# Side-chain changes in a nanobody against a phage head-tail connector protein

The target was a phage head-tail connector protein from Planococcaceae, possibly a single domain of it.

Target sequence: MDYKPSEKDIDEIKSINGISAEVTKHDDYYRTMLPMLLEVVVGHTNNTFGGVYPDGSINLPGPVKIYLAKALERSLMTTGLKSRSMGSVSYSYDTSVPKELEGFLAPYKKVRFRASR

Starting nanobody, numbered sequentially along the chain: QVQLQESGGGLVMTGGSLRLSCAVSGRPIGLLAIAWFRQAPGKEREFVSGMLGFTGISYSADSVKDRFTISRDKTKNTVYLQMNSLKPEDTAVYYCAAGRLRILRLRLRPEDVDYWGQGTQVTVSS

Co-folded model of the target and the binder:
Amino acid sequence: MDYKPSEKDIDEIKSINGISAEVTKHDDYYRTMLPMLLEVVVGHTNNTFGGVYPDGSINLPGPVKIYLAKALERSLMTTGLKSRSMGSVSYSYDTSVPKELEGFLAPYKKVRFRASR
Amino acid sequence: QVQLQESGGGLVMTGGSLRLSCAVSGRPIGLLAIAWFRQAPGKEREFVSGMLGFTGISYSADSVKDRFTISRDKTKNTVYLQMNSLKPEDTAVYYCAAGRLRILRLRLRPEDVDYWGQGTQVTVSS
């Protein structure tokens, strides 16, 4: 199943970062970048968190959601995407996990990938 | 040890359709960035369409985005390229490619690829 961030997922990300749900100027960026950042989490941890449900949702632990929110905030600050359309732009993103954010993911790291079959 | 095996190529009339398959062994596709490239005679290998295997987010080159669709079946560990409205300029050897997410890109470059398939010929006749 494909991961599809919901409006509630976007609002939760904004809430974690202290951004009002009414501030929507970066919602398309969040919608595009959340799947990319989740791919980083899965690759880094070897953890699929039970996989993507048929409705496109994934059940993530709170600390992983905090990681995603902080990684999004960091990505916005370093890329200067405030002035660009997100819908047609190719992205390049370093998959390294910043040291200050590693603690959110460390408890969920697995020795090997447990694929849903 | 990851292996990629393409199939589904062949000869097709202009306007026709083909579906290419890439069977992946040795690693779950959910841990890979996977893409299709193509190479026409005398030209460089070019990106066609790619996706991230876990979330399914995808991106296609502008020249094919309205006609080609990348997809996957995680149960079969297989990636597909559905090619519709084929044109003679789509004639090429099509390669499945995979990278181990060290540098995250929707549009993989050849230097980002860790594993290549052997290729499958697609020929679109007038």
């Amino acid at each position: 199943m494909d991961y599809k961030p919901s409006e509630k997922d976007i609002d939760e990300i904004k809430s974690i970062n202290g951004i009002s749900a009414e501030v929507t100027k970066h919602d398309d960026y969040y919608r595009t970048m959340l799947p990319m950042l989740l791919e980083v989490v899965v690759g880094h941890t070897n953890n699929t968190f039970g996989g993507v449900y048929p409705d496109g949702s994934i059940n993530l632990p709170g600390p992983v959601k905090i990681y995603l929110a902080k990684a999004l905030e960091r990505s916005l600050m370093t890329t200067g995407l405030k002035s660009r359309s997100m819908g047609s732009v190719s992205y390049s993103y370093d998959t390294s996990v910043p040291k200050e954010l590693e603690g959110f993911l460390a408890p969920y790291k697995k020795v090997r990938f447990r694929a849903s079959r | 040890q990851v292996q990629l095996q393409e199939s589904g190529g062949g000869l097709v009339m202009t306007g026709g359709s083909l579906r290419l398959s890439c069977a992946v062994s040795g690693r779950p596709i959910g841990l890979l960035a996977i893409a299709w490239f193509r190479q026409a005679p005398g030209k460089e290998r070019e990106f066609v369409s790619g996706m991230l295997g876990f979330t399914g987010i995808s991106y296609s080159a502008d020249s094919v985005k309205d006609r080609f669709t990348i997809s996957r079946d995680k149960t079969k560990n297989t990636v597909y390229l559905q090619m519709n409205s084929l044109k003679p300029e789509d004639t090429a050897v099509y390669y499945c490619a995979a990278g181990r997410l060290r540098i995250l890109r929707l549009r993989l470059r050849p230097e980002d690829v860790d594993y290549w398939g052997q290729g499958t010929q697609v020929t679109v006749s007038s």

All structures and binding effects described here were predicted by computation, and none was measured.

## CDR2 and the target helix

The first candidate carried L52W in CDR2, where the binder's Leu52 packed against Met36 and Glu39 of a target helix. The calculation disfavored it. The variant could not be placed reliably, which suggested that an indole ring was too bulky for the space beside the helix.

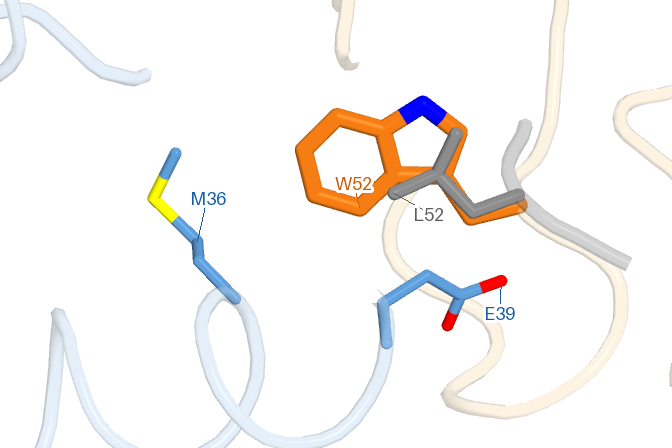
L52W is shown beside target Met36 and Glu39, with the old side chain in gray, the new one in orange and target residues in blue. In every panel, a dashed line is a polar contact in that particular model; some don't hold up in repeat predictions, and the text doesn't count them.

The next candidate combined L31F+G56R+Y59R. The binder's Leu31, in CDR1, grazed target Val42 and Asn46. In CDR2, Gly56 brushed target Asp2 and Tyr59 had no steady contact. By the model, this candidate was far less likely to bind. It had no dependable pose, and the loss could not be assigned to any one change.

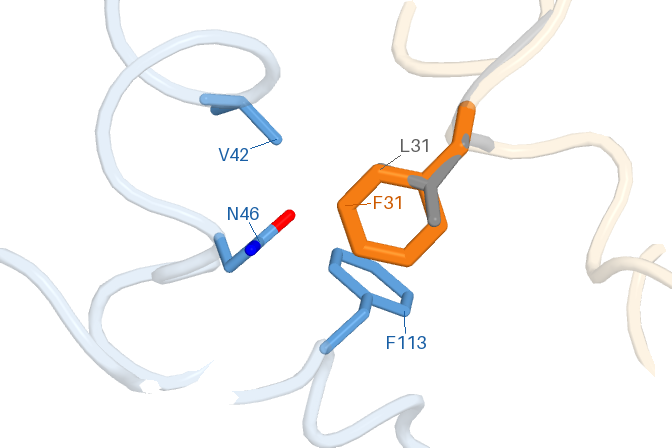
L31F is shown near target Val42, Asn46 and Phe113, with the variant laid onto the earlier pose.

## The base of CDR3 and the target's helix-loop surface

G99A added a methyl group early in CDR3, where the binder's Gly99 made no lasting contact with the target. The calculation showed essentially no preference, and the starting design remained the current lead. Ala99 also stayed clear of the target, so the methyl probably had nothing to contribute.

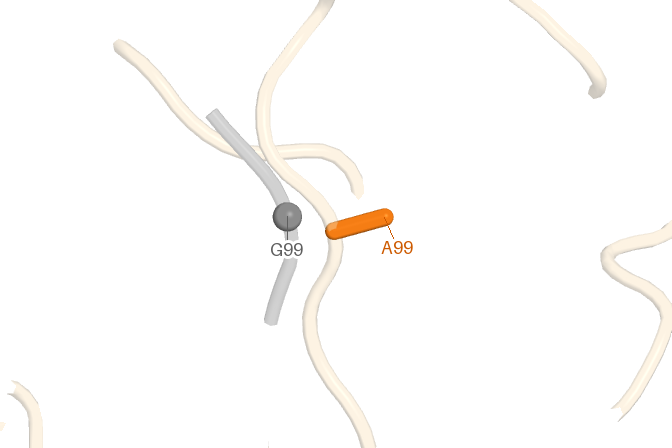
G99A is shown with no target residue close enough to be drawn.

L31G+F54N+L101Y altered all three CDRs. The binder's Leu31 lay lightly against target Val42 and Asn46, and Leu101 packed on Glu39. Phe54 rested on a largely hydrophobic patch of target Leu38, Val42, Thr48, Val52 and Ile58, while its backbone hydrogen-bonded to Glu39. The combination was predicted to destabilize the complex severely. No clear binding mode emerged. A small polar amide in place of the phenyl ring was a plausible cause, although the changes were not separated.

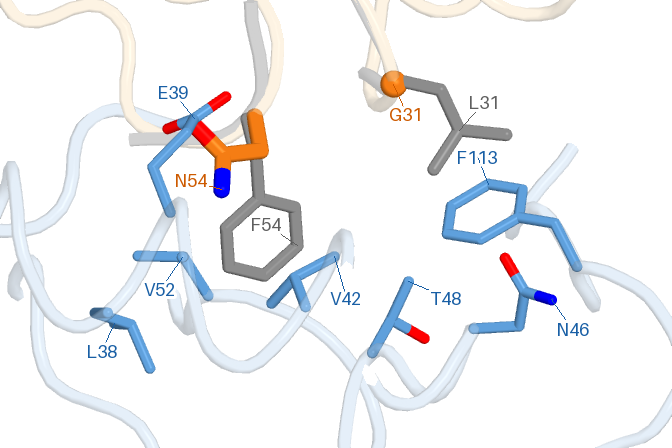
F54N and L31G are laid onto the earlier pose, near target Leu38, Glu39, Val42, Asn46, Thr48, Val52 and Phe113.

## CDR3 along the target strand

R105G removed a CDR3 side chain that packed against and hydrogen-bonded to Ser92, in a strand of the target. The model rated the candidate less likely to bind and gave it no settled position. Besides losing those contacts, glycine may have loosened the segment in which the binder's Leu104 paired its backbone with target Tyr93.

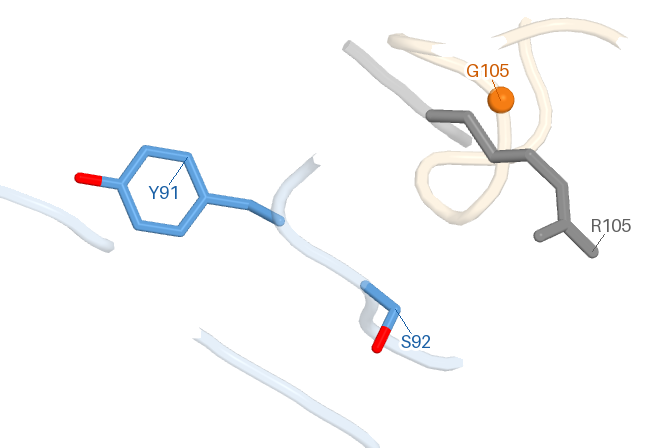
R105G is shown beside target Tyr91 and Ser92.

## CDR2 at the target's N-terminus

G56P placed a rigid ring at the binder's Gly56, which only skimmed target Asp2. The calculation strongly disfavored the change, and the pose became uncertain. Proline restricts the backbone and lacks an amide hydrogen, so it may have distorted the loop carrying the binder's Phe54 and Thr55.

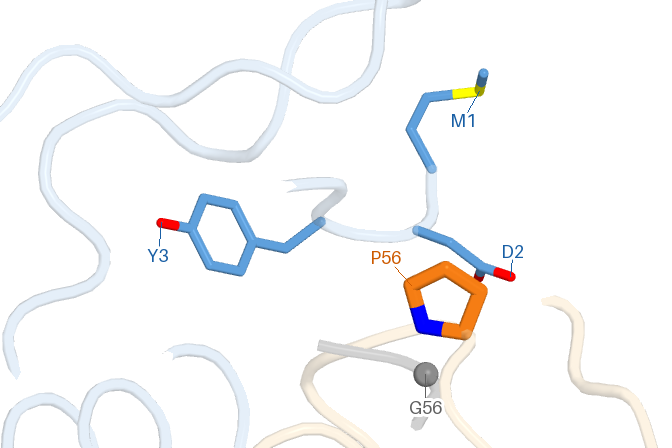
G56P is laid onto the earlier pose, near target Met1, Asp2 and Tyr3.

G56A put only a methyl group on the same glycine next to target Asp2. This candidate, too, was much less likely to bind by the model, which found no reliable placement. The faint original contact did not explain so large a loss. Taken with the proline result, it suggested that the loop needed backbone angles suited to glycine, or had no room for a side chain.

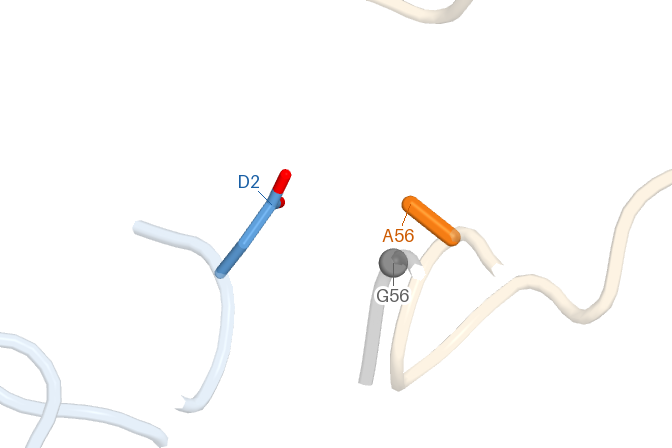
G56A is shown beside target Asp2.

## CDR3 and CDR1 near target Thr95

I103T introduced a smaller, polar side chain in CDR3, where the binder's Ile103 made glancing contact with target Ser92, Tyr93 and Thr95. Predicted stability was about unchanged, and isoleucine was kept. Thr103 touched the same residues just as lightly, suggesting that little depended on hydrophobicity here.

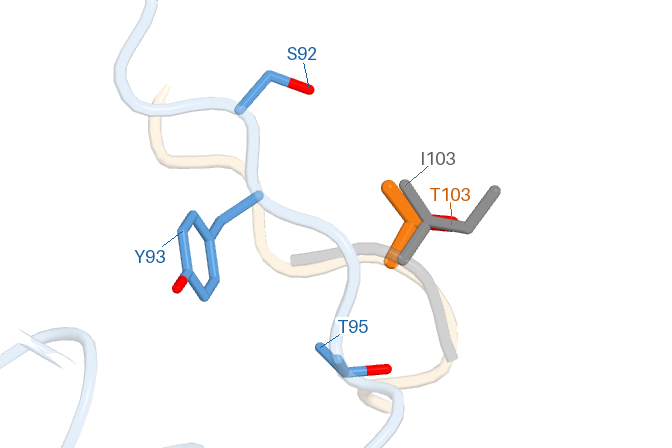
I103T is shown near target Ser92, Tyr93 and Thr95.

The following candidate carried L31I+L32Y+G53L. In the binder, Leu31 grazed target Val42 and Asn46, Leu32 brushed Glu39, and Gly53 hydrogen-bonded to Glu39 through its backbone. The calculation favored this set, and it became the current lead with all three changes.

Ile31 now packed against target Val40 and Thr95. Tyr32 still made only slight contact with Glu39, and Leu53 preserved the backbone bond. The new position of residue 31 suggested that CDR1 had settled differently against the helix, but no single change could be credited.

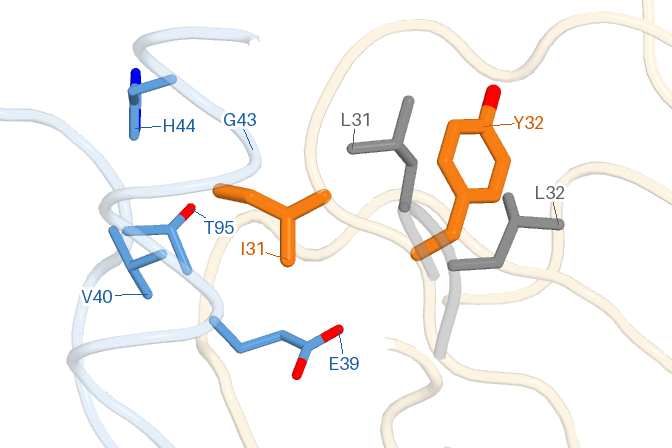
L31I and L32Y are shown near target Glu39, Val40, Gly43, His44 and Thr95, with the old binder laid onto the new pose.

## The helix face and the neighboring strand

L52Y was made in the current lead, where the binder's Leu52 still packed on target Met36 and Glu39. It was predicted to destabilize the complex. Tyr52 kept the contact with Glu39 but lost Met36, and the backbone bond from the binder's Leu53 to Glu39 disappeared. New packing by the binder's Thr55 on Glu39 and Leu104 on Val40 evidently did not compensate. As with tryptophan, an aromatic ring appeared to fit this site less well than leucine.

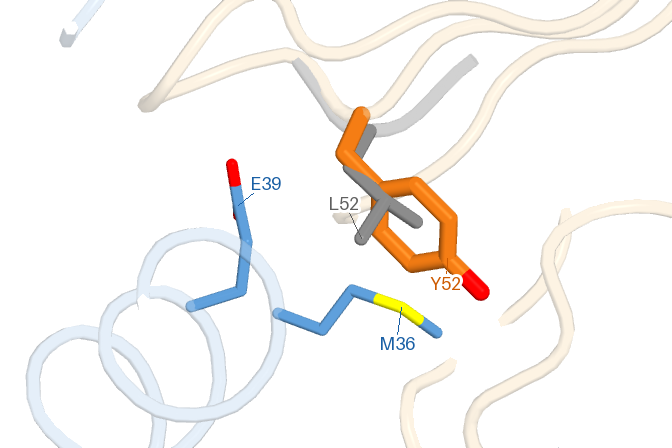
L52Y is shown beside target Met36 and Glu39.

R105P replaced a binder arginine that, in the current lead, only lightly touched target Met36, Tyr91 and Ser92. The change was disfavored by the calculation. Pro105 stayed in faint contact with Met36 and Tyr91 but no longer reached Ser92. Glycine and proline both lack arginine's reach and both suit strand pairing poorly, so either property might explain the results at this position.

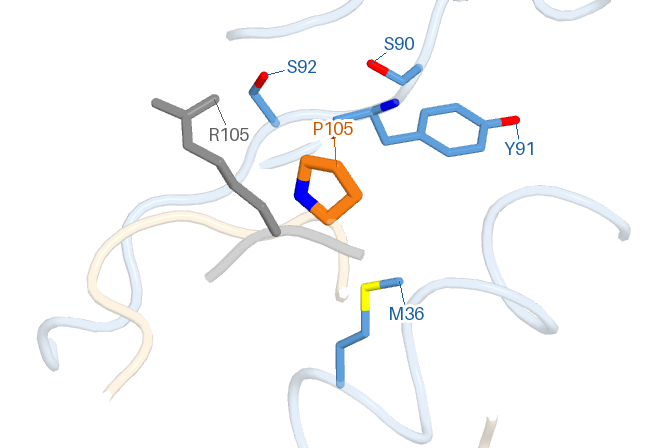
R105P is shown near target Met36, Ser90, Tyr91 and Ser92.

## The hydrophobic patch

F54H exchanged the binder's phenyl ring, seated on target Leu38, Val42, Thr48, Val52 and Ile58, for an imidazole. The old residue also bonded to Glu39 through its backbone. Binding became far less likely by the model, and no trustworthy pose remained. Histidine is smaller and more polar, and its nitrogens would probably find few partners on this patch. The result fitted the earlier loss in the candidate containing asparagine here.

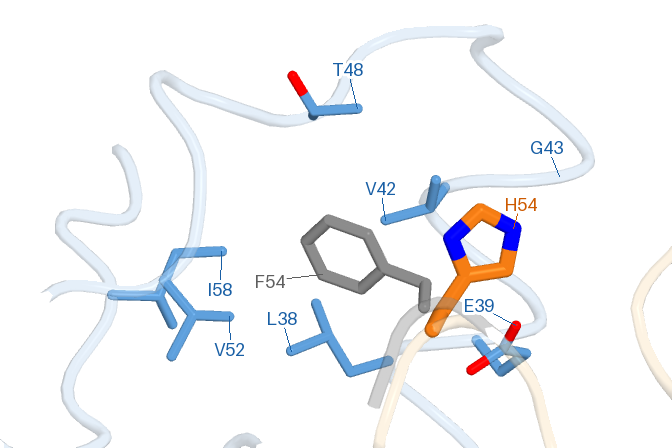
F54H is laid onto the earlier pose, near target Leu38, Glu39, Val42, Gly43, Thr48, Val52 and Ile58.

## The loops around target Glu39

I31G removed the CDR1 side chain that packed on target Val40 and Thr95. It was predicted to stabilize the complex and was carried forward as the current lead. The backbone of Gly31 hydrogen-bonded to target Glu39, including a bond to that residue's own backbone. The binder's Ile29 also gained packing on Asn46, and Thr55 and Leu101 on Glu39.

Without a side chain, CDR1 could probably approach the helix more closely. This suggested that glycine at position 31 had not been the main problem in L31G+F54N+L101Y, although the background differed.

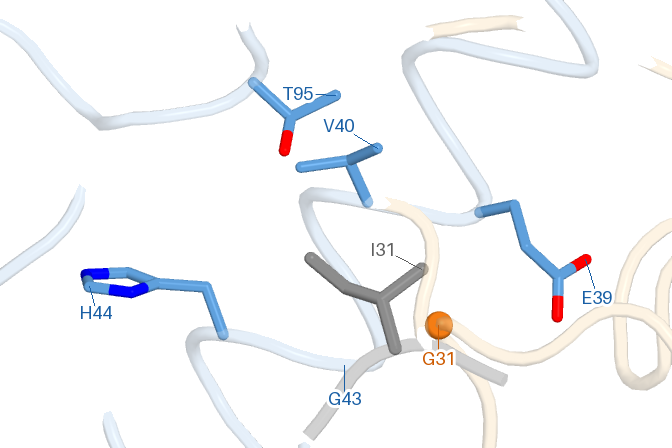
I31G is shown near target Glu39, Val40, Gly43, His44 and Thr95.

L53G restored the starting residue at a CDR2 position where the binder's Leu53 bonded to target Glu39 through its backbone alone. The model judged this candidate more likely to bind, making it the current lead. Gly53 kept the bond. Elsewhere in the binder, Pro28 gained packing on target Arg112, while Ile29 lost Asn46 and Leu106 lost Met36. These shifts did not clearly explain the gain, though the leucine side chain had shown no packing role of its own.

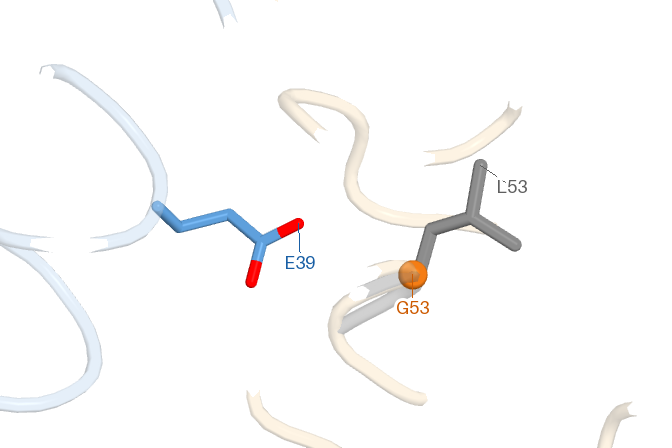
L53G is shown beside target Glu39.

T55F+R102H+L104Y introduced rings into CDR2 and CDR3. The binder's Thr55 paired its backbone with target Tyr3, packed on Tyr3, Pro35 and Leu38, and hydrogen-bonded to Glu39 through both backbone and side chain. Arg102 made backbone bonds to target Thr95. Leu104 packed on target Met36, Glu39 and Val40 and paired its backbone with Tyr93.

The calculation heavily disfavored the set, and the current lead was retained. The variant had no well-defined pose. Loss of the threonine hydroxyl and crowding by larger rings were both plausible causes, but neither was isolated.

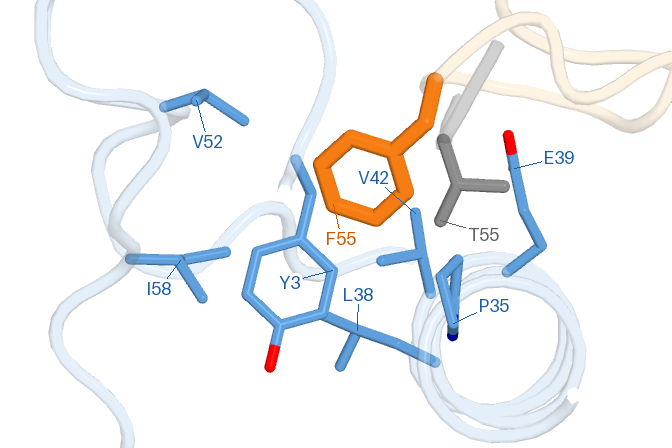
T55F is shown near target Tyr3, Pro35, Leu38, Glu39, Val42, Val52 and Ile58.

## The resulting complex

The best design was the candidate produced by L53G, which differed from the starting nanobody only by L31G+L32Y. By the model it was far more likely to bind than the start, and its interface was predicted with confidence. The contribution of Tyr32 was never tested alone.

Best design: QVQLQESGGGLVMTGGSLRLSCAVSGRPIGGYAIAWFRQAPGKEREFVSGMLGFTGISYSADSVKDRFTISRDKTKNTVYLQMNSLKPEDTAVYYCAAGRLRILRLRLRPEDVDYWGQGTQVTVSS

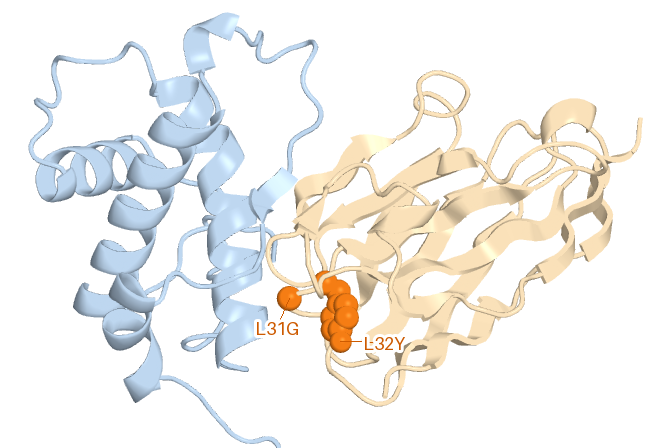
The whole complex is shown with the target in pale blue, the binder in pale orange and the side chains that differ from the start as orange spheres.

## What the target wanted from a binder

The predictions favored a binder that surrounded target Glu39 with hydrogen bonds, supplied by the backbones of Gly31, Gly53, Phe54 and Thr55 and by the Thr55 hydroxyl. They preferred glycine at binder positions 31, 53 and 56, probably for close approach or loop shape. The main nonpolar contacts came from the binder's Phe54 on the patch around target Leu38, Val42 and Ile58, and from Leu52 and Leu104 against Met36 and its helix.

In the modelled complex, CDR3 ran along target Tyr91 to Thr95 through backbone bonds from Arg100, Leu101, Arg102, Leu104 and Leu106, while Arg105 packed on Ser92. At the target's N-terminus, the binder's Thr55 paired with Tyr3 and framework Arg72 formed a salt bridge with Asp2.

The calculations argued against aromatic rings at binder position 52, polar replacements for Phe54, even a small side chain at 56, and glycine or proline at 105. Alanine at 99 and threonine at 103 were tolerated without predicted benefit.